# Shaping a nanobody against a CheX-like domain

The starting design is a 119-residue nanobody set against a largely helical patch on a bacterial chemotaxis phosphatase CheX-like domain-containing protein.

Target sequence: MALEWEQTLKDVISEVLETMFFAMVEFGESGGRELPFEYESEIHLLNHKGRICISLRVSEEFARMITANFLGVEENQVDDDDLKDSLKELANMVGGGYHALKNDAEWRLGIPGVWRIGPEYMSMNQCVPPLDFAFFGEPAGSAVLNYVPGRVEDREIIPN

Starting nanobody: QVKLQESGGGLVQPGESLTLSCAVSVRKFYRYVLGWYRQAPGKQREMVASIIGRGGTNYLDSVKGRFTVSRDNTKNTVKLQMNSLKPEDTAIYYCNAGKLFTADDPDYWGQGTQVTVSS

Predicted complex (target, then binder):
């Protein structure tokens, strides 16, 4: 069953990737999950009752390609700082787009984070089924949205 | 340290053309949104044109079709081709380099170059 948040997140990710990173992706079961993802970026929506955590995991190959597209350079010109900053910007745009569609002034957008991940890390995010996406038939990434309850008295709670 | 130097301003007749150029001293020039702003006496500074590394451009409506912004990532320069100039285009034109990614650092600005279109 597709929940409204699920379709909203898919729409936001597709819109951001297509318009800003010039990459069209398809969500669904088209690809297996055998391709290890090497990067994760994350953005939070915060209010006094909790947070919504949006995580995007991508292969290095996909990350480098979309970063090169965003910057207007060749893939071999992209260094690690460029790649990480680009993935943080992707998370920020996805979070911003999702936040805008919630249309609730109670929520605030947090600061995005990014890091390299290994195979062990991927097993830790199993609360909600991931939204896997592919680029020209090749697995490209995965998105997860989690709600974490808990009182947040100010803006100090920022991941990583 | 980021430095921006404009050139190419001057006095022209209505209908004439002028090319502004800005040399930008910065590492990773491709990471910047480059642009031109202008300020006429007694008015607020307004964006005229901007361009990102991939070549995407944005223009003030009143200059669309007359002005063309371009960048040379090899020479670290940004140019504004101004055609069909009108007296209302008279202003000090400023080169600007903004961060493409969301960061707290301020934009970098040039000193400005005067463009005067006689009435």
């Amino acid at each position: 069953m597709a929940l409204e948040w699920e379709q909203t997140l898919k729409d936001v990710i597709s819109e951001v990737l297509e318009t800003m990173f010039f990459a069209m992706v398809e969500f669904g079961e088209s690809g297996g999950r055998e391709l290890p993802f090497e990067y994760e970026s994350e953005i939070h929506l915060l209010n006094h009752k909790g947070r919504i955590c949006i995580s995007l995991r991508v292969s290095e190959e996909f990350a480098r390609m979309i970063t090169a597209n965003f910057l207007g350079v060749e893939e071999n010109q992209v260094d690690d700082d460029d790649l990480k900053d680009s993935l943080k910007e992707l998370a920020n745009m996805v979070g911003g787009g999702y936040h805008a569609l919630k249309n609730d002034a109670e929520w605030r957008l947090g600061i995005p984070g990014v890091w390299r991940i290994g195979p062990e890390y991927m097993s830790m995010n199993q609360c909600v089924p991931p939204l896997d996406f592919a680029f020209f038939g090749e697995p490209a990434g995965s998105a997860v949205l989690n709600y974490v309850p808990g009182r947040v008295e100010d803006r100090e709670i920022i991941p990583n | 340290q980021v430095k921006l130097q404009e050139s190419g301003g001057g006095l022209v007749q209505p209908g004439e053309s002028l090319t502004l150029s800005c040399a930008v001293s910065v590492r990773k020039f491709y990471r910047y949104v480059l642009g031109w702003y202008r300020q006429a006496p007694g008015k607020q500074r307004e964006m005229v044109a901007s361009i990102i590394g991939r070549g995407g451009t944005n223009y003030l409506d009143s200059v669309k079709g007359r002005f063309t912004v371009s960048r040379d990532n090899t020479k670290n320069t940004v140019k504004l081709q101004m055609n069909s100039l009108k007296p209302e285009d008279t202003a000090i034109y400023y080169c600007n380099a903004g961060k493409l990614f969301t960061a707290d650092d301020p934009d970098y600005w040039g000193q400005g170059t005067q463009v005067t279109v006689s009435s």

Residues are numbered sequentially along each chain, without an antibody numbering scheme. All three of the nanobody's binding loops reach the target. In CDR1, Lys28 and Arg31 form salt bridges with a cluster of target aspartates (Asp79, Asp82 and Asp85), while Tyr30 rests against Leu71, Val73 and Asp82. In CDR2, Arg54 lies against the target's loop residues Phe22 and Gly72. In CDR3, Leu100 and Phe101 meet the target's Phe70, with Phe101 also reaching Leu71, Asp85, Ser86 and Glu89, and Thr102 hydrogen bonds to Glu89.

Every structure and every effect on binding here is a computational prediction, and none has been measured. Each variant is made from, and compared with, the best design so far, called the parent.

1. The nanobody's Tyr30 lies against the target's Leu71, Val73 and Asp82, and hydrogen bonds to that aspartate. Is predicted binding gained or reduced with histidine in place of Tyr30? Reduced. Histidine keeps the hydrogen bond and both hydrophobic neighbours, but no longer packs against Asp82. Elsewhere, the nanobody's Asn73 gains a hydrogen bond to the backbone of target Gly72, while Lys28 loses Asp82, Arg31 loses its packing against Asp85, and Arg54 loses Phe22. The smaller ring may seat the nanobody a little differently.

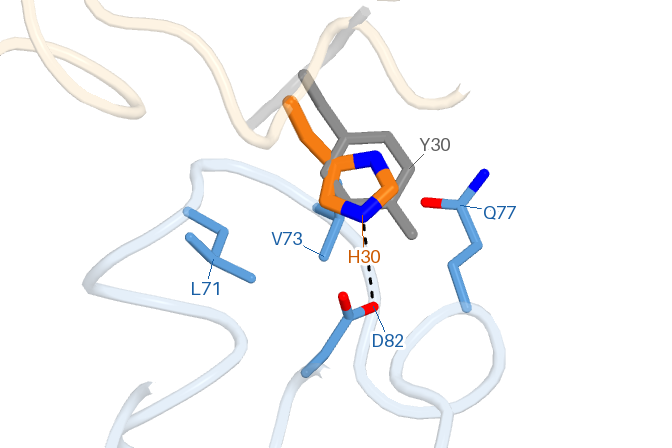
Histidine (orange) in place of Tyr30 (gray), with the target's Leu71, Val73, Gln77 and Asp82 in blue. Dashes in these pictures mark polar contacts in a single prediction; only those that persist from model to model count as bonds in the text.

2. Tyr30 thus has both greasy and acidic neighbours on the target. Should arginine in place of Tyr30 be considered a predicted downgrade from the parent? Yes, a large one. The variant yields no trustworthy bound structure, so its contacts can't be read. A positive charge could in principle suit Asp82, but a flexible chain is probably a poor substitute for a flat ring against Leu71 and Val73.

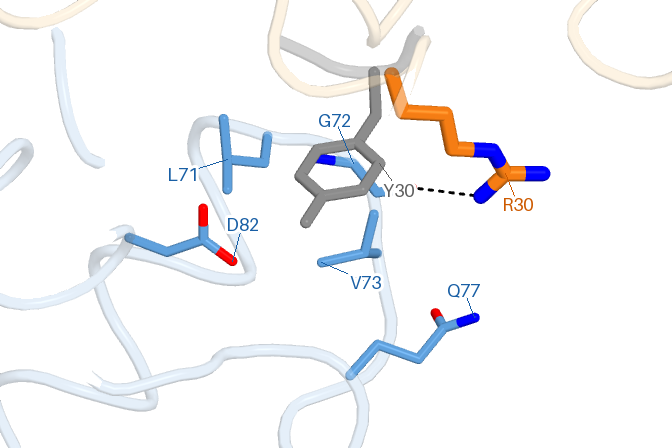
Arginine in place of Tyr30, with target Leu71, Gly72, Val73, Gln77 and Asp82.

3. In CDR3, Leu100 leans on the target's Phe70. Would isoleucine in place of Leu100 be expected to hurt the nanobody's grip? Yes, it is predicted to weaken binding. Isoleucine still meets Phe70, so the contacts don't explain the loss. It branches closer to the backbone than leucine does, which may make for a less comfortable fit.

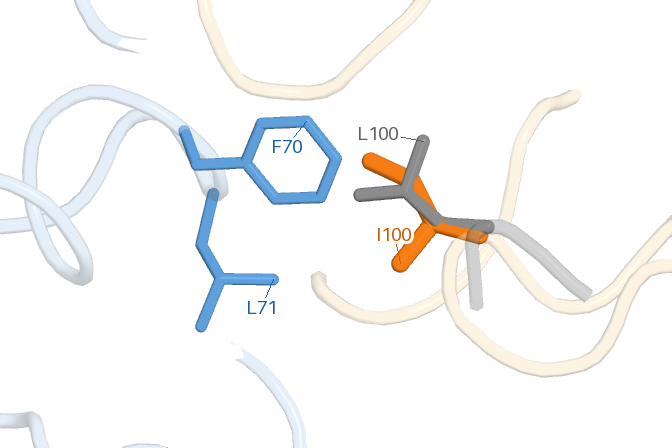
Isoleucine in place of Leu100, with target Phe70 and Leu71.

4. In CDR2, Arg54 lies against the target's Phe22 and Gly72. Good or bad for predicted binding: valine in place of Arg54? Bad. Valine only grazes Gly72 and loses Phe22, and over in CDR3, Thr102 loses its hydrogen bonds to target Glu89. The side chain is probably too short to cover the surface that arginine spans.

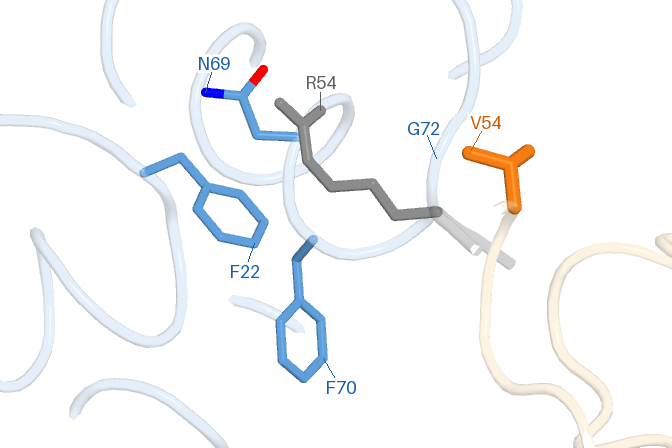
Valine in place of Arg54, with target Phe22, Asn69, Phe70 and Gly72.

5. The nanobody's Arg31 forms salt bridges with the target's Asp82 and Asp85, and also rests against the latter. How would leucine in place of Arg31 change the modelled interaction? It would weaken it greatly. No reliable pose emerges. Leucine offers neither charge nor hydrogen bonding to these aspartates, so the likely cause is the loss of an electrostatic anchor.

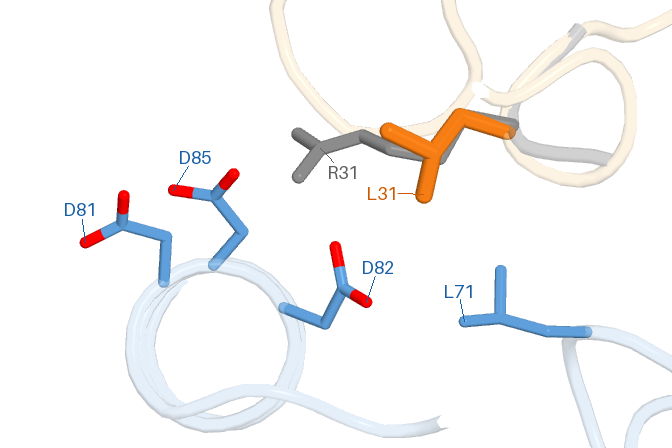
Leucine in place of Arg31, with target Leu71, Asp81, Asp82 and Asp85.

6. The parent still has Tyr30 against the target's Leu71 and Val73, hydrogen bonded to Asp82. How is the computed favourability of binding affected by glutamate in place of Tyr30? It drops sharply. The variant can't be placed on the target with any confidence. Glutamate removes the ring and brings a negative charge toward Asp82, and both probably count against it.

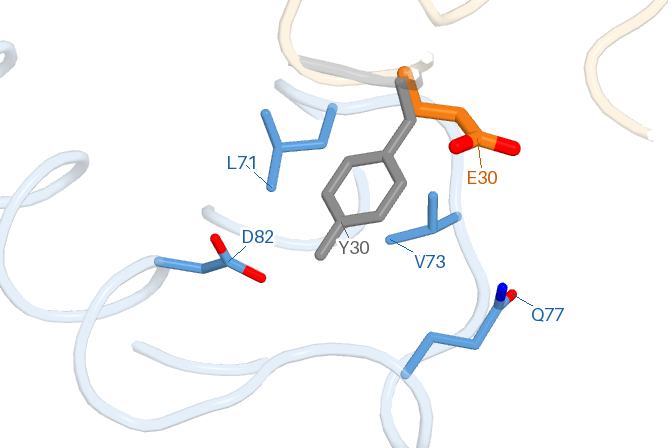
Glutamate in place of Tyr30, laid onto the parent's pose, with target Leu71, Val73, Gln77 and Asp82.

7. Tyr30 hydrogen bonds to target Asp82 without carrying a charge, while also touching Leu71 and Val73. Is predicted binding gained or reduced with asparagine in place of Tyr30? Much reduced. The bound arrangement is too uncertain to describe. Asparagine is neutral and can donate a hydrogen bond, which suggests that those properties aren't enough without a ring's reach and packing surface.

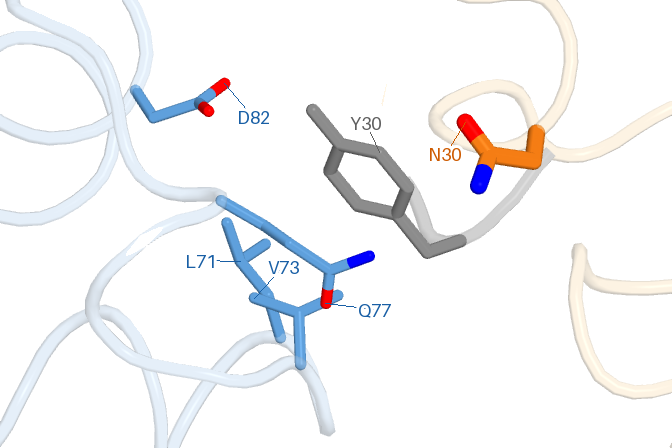
Asparagine in place of Tyr30, with target Leu71, Val73, Gln77 and Asp82.

8. The nanobody's Arg54 spans the target's Phe22 and Gly72. Is leucine in place of Arg54 a predicted step down from the parent? Yes, a step down. Leucine settles against Gly72 but, like valine, misses Phe22. That shared loss suggests Phe22 is worth holding, though a purely hydrophobic side chain may also be ill suited to this spot.

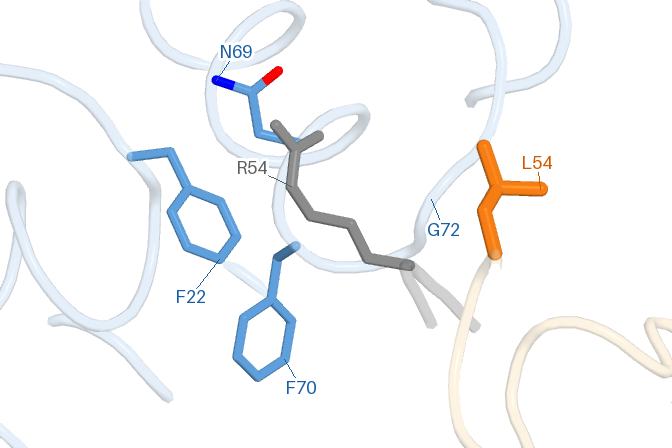
Leucine in place of Arg54, with target Phe22, Asn69, Phe70 and Gly72.

9. Arg54 brings both length and charge to its contacts with target Phe22 and Gly72. Would histidine in place of Arg54 loosen the modelled grip? No, binding should hold steady. Histidine keeps Phe22 and gives up Gly72, while the nanobody's Thr102 loses a hydrogen bond to Glu89. This fits the idea that Phe22 matters more than arginine's charge. With no gain, the parent keeps Arg54.

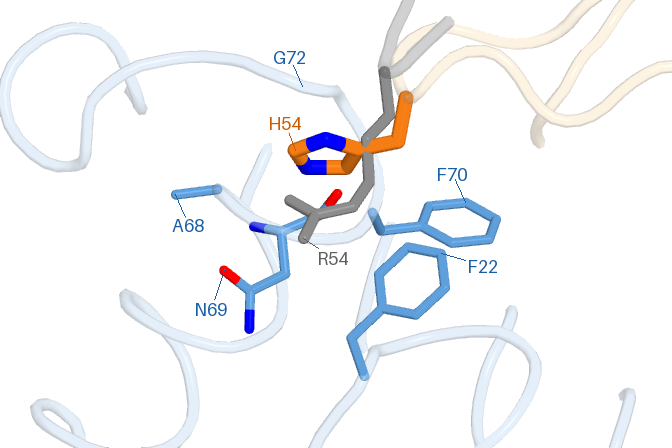
Histidine in place of Arg54, with target Phe22, Ala68, Asn69, Phe70 and Gly72.

10. The nanobody's Leu100 sits against target Phe70, as does its neighbour Phe101. Good or bad for predicted binding: tryptophan in place of Leu100? Very bad. No dependable model of the complex results. The large, rigid indole may simply not fit, and together with the isoleucine result this suggests a position that is particular about shape.

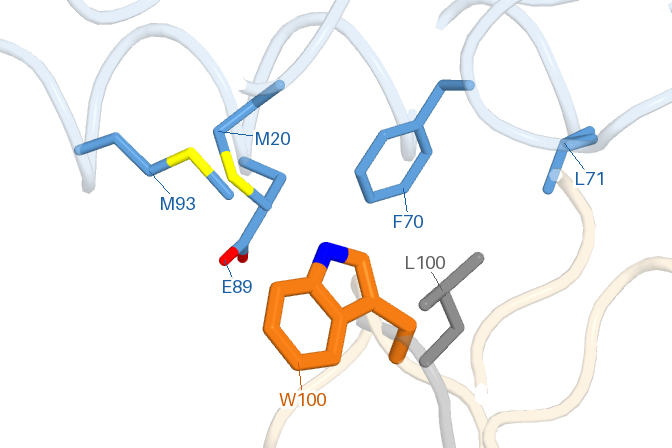
Tryptophan in place of Leu100, with target Met20, Phe70, Leu71, Glu89 and Met93.

11. Gly56, in CDR2, has no side chain and makes no consistent contact with the target. How would isoleucine in place of Gly56 change the predicted interaction? It would strengthen it. Ile56 nestles against the target's Met20, Phe22 and Phe70, and the nanobody's Asn73 gains a hydrogen bond to the Gly72 backbone. Lys28 loses its salt bridge to Asp82, Arg31 its packing against Asp85, and Thr102 its backbone hydrogen bond to Glu89. Covering this hydrophobic patch apparently outweighs those losses, and the variant becomes the parent.

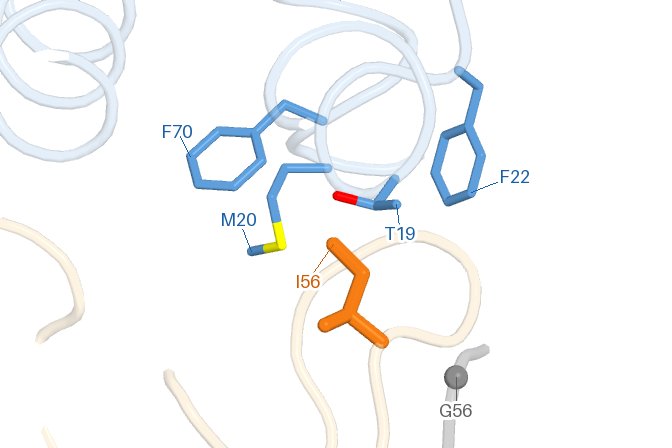
Isoleucine in place of Gly56, with target Thr19, Met20, Phe22 and Phe70.

12. Next door, the nanobody's Gly55 also has no lasting contact with the target. How is the computed favourability of binding affected by arginine in place of Gly55? It goes up. Arg55 lies against target Phe22. No new salt bridge appears, so the gain plausibly comes from covering the aromatic ring, perhaps helped by a cation–π attraction. This variant, carrying both Arg55 and Ile56, is the new parent.

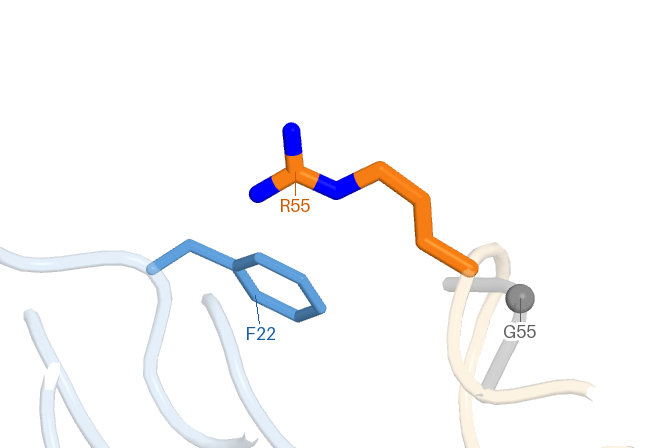
Arginine in place of Gly55, with target Phe22.

13. In this parent, Tyr30 still touches the target's Leu71, Val73 and Asp82 and hydrogen bonds to the aspartate. Is predicted binding gained or reduced with histidine in place of Tyr30 now? Neither; it's essentially unchanged. As before, histidine keeps Leu71, Val73 and the hydrogen bond. This time no contacts are lost elsewhere, and the nanobody's Phe101 picks up target Glu89. The added CDR2 contacts may steady the pose enough to tolerate a smaller ring, a reminder that a change's effect depends on its background. Tyr30 stays.

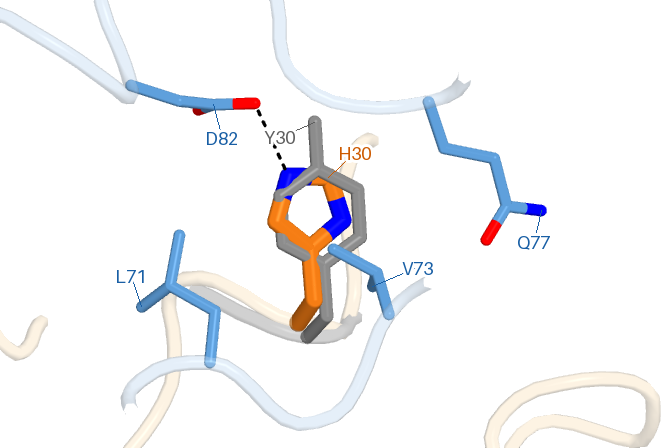
Histidine in place of Tyr30 in the current parent, with target Leu71, Val73, Gln77 and Asp82.

14. The nanobody's Arg31 still pairs with the target's Asp82 and Asp85. Should isoleucine in place of Arg31 count as a predicted downgrade? Yes, a severe one. Isoleucine just brushes Asp82, and the salt bridges from this position are gone. The nanobody's Lys28 regains Asp82 and Tyr30 hydrogen bonds to the backbone of target Gln77, but these evidently don't compensate. As with leucine, a hydrocarbon seems a poor partner for the acidic patch.

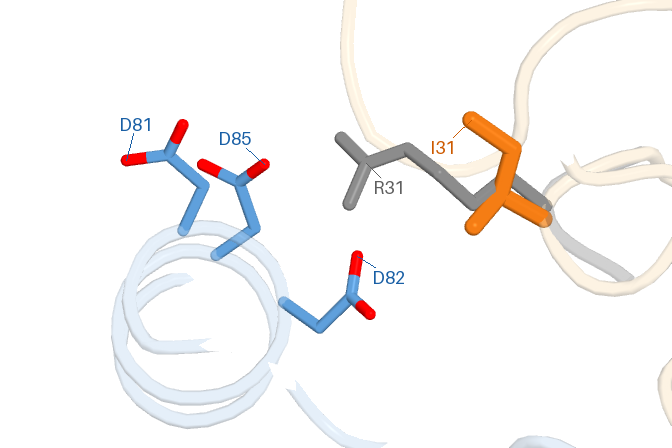
Isoleucine in place of Arg31, with target Asp81, Asp82 and Asp85.

15. In the current parent, Arg54 rests against target Gly72 and hydrogen bonds to its backbone, but no longer touches Phe22. Would asparagine in place of Arg54 be expected to hurt the grip? No, predicted binding stays about level. Asparagine keeps the hydrogen bond and sheds the packing. With Arg55 and Ile56 covering Phe22, position 54 probably has less work to do. The parent is unchanged.

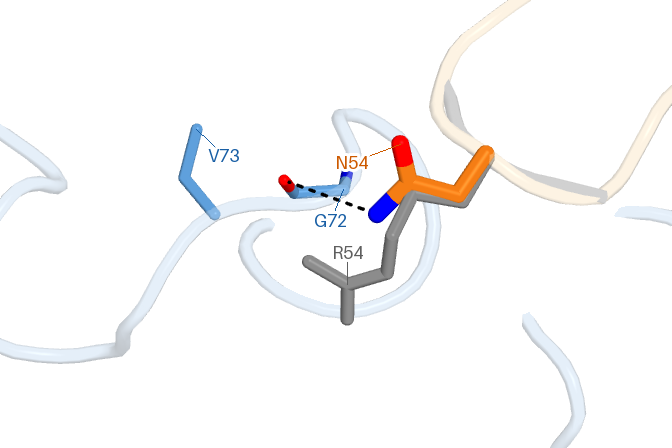
Asparagine in place of Arg54, with target Gly72 and Val73.

16. The nanobody's Tyr30 continues to link the target's Leu71 and Val73 with Asp82. Good or bad for predicted binding: lysine in place of Tyr30? Very bad. The prediction settles on no credible pose, even with the added CDR2 contacts. Lysine follows arginine, glutamate and asparagine, suggesting that a ring matters more here than charge of either sign.

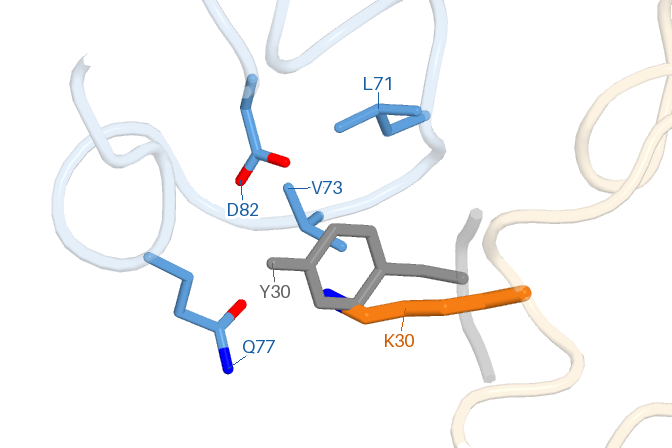
Lysine in place of Tyr30, with target Leu71, Val73, Gln77 and Asp82.

17. The parent's Arg54 has target Gly72 as its partner in both packing and hydrogen bonding. How would serine in place of Arg54 change the modelled interaction? It likely wouldn't change it. Serine makes only glancing contact with Gly72 and drops the hydrogen bond, so that bond appears dispensable in this background. With nothing gained, Arg54 stays.

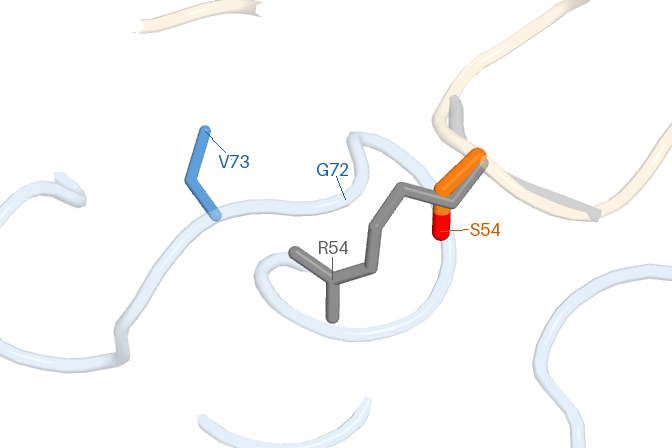
Serine in place of Arg54, with target Gly72 and Val73.

The best design overall is variant 12, with arginine in place of Gly55 and isoleucine in place of Gly56. It is predicted to bind far better than the starting nanobody, and its interface is modelled with confidence.

Final nanobody: QVKLQESGGGLVQPGESLTLSCAVSVRKFYRYVLGWYRQAPGKQREMVASIIGRRITNYLDSVKGRFTVSRDNTKNTVKLQMNSLKPEDTAIYYCNAGKLFTADDPDYWGQGTQVTVSS

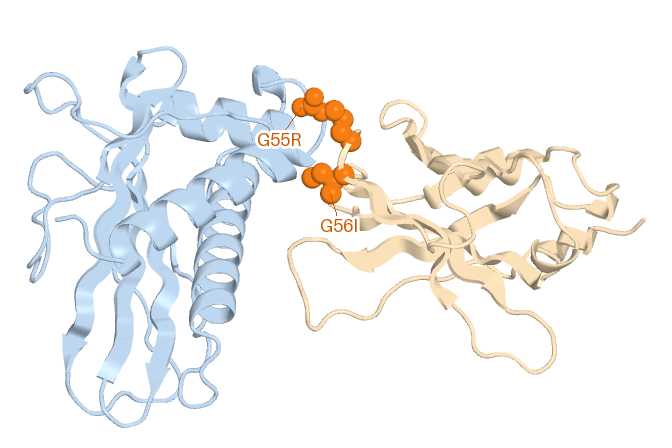
The final complex, with the target in pale blue, the nanobody in pale orange and the changed side chains, Arg55 and Ile56, as orange spheres.

So what does this target want from a binder? The predictions favor covering its hydrophobic patch of Met20, Phe22 and Phe70. In the nanobody, Ile56 spans that patch and Arg55 adds contact with Phe22, and each does better than glycine. Ile52, Leu100 and Phe101 also gather around Phe70. At position 100, leucine is preferred to isoleucine and strongly preferred to tryptophan.

At the target's aspartates, the predictions favor positive charge, above all Arg31 pairing with Asp82 and Asp85, where leucine and isoleucine are to be avoided. Position 30 calls for a ring that can lie against Leu71 and Val73 while hydrogen bonding to Asp82. Tyrosine is the safest choice, histidine matches it only in the improved background, and arginine, lysine, glutamate and asparagine all fare much worse.

Position 54 is more forgiving. Histidine is tolerated in the starting design, where valine and leucine lower predicted binding, and asparagine or serine will do once its neighbours cover Phe22. Lys28 (paired with target Asp79), Ile52, Asn73 (bonded to the Gly72 backbone) and Phe101 are part of the final modelled interface, but none is varied here, so their best side chains remain unknown.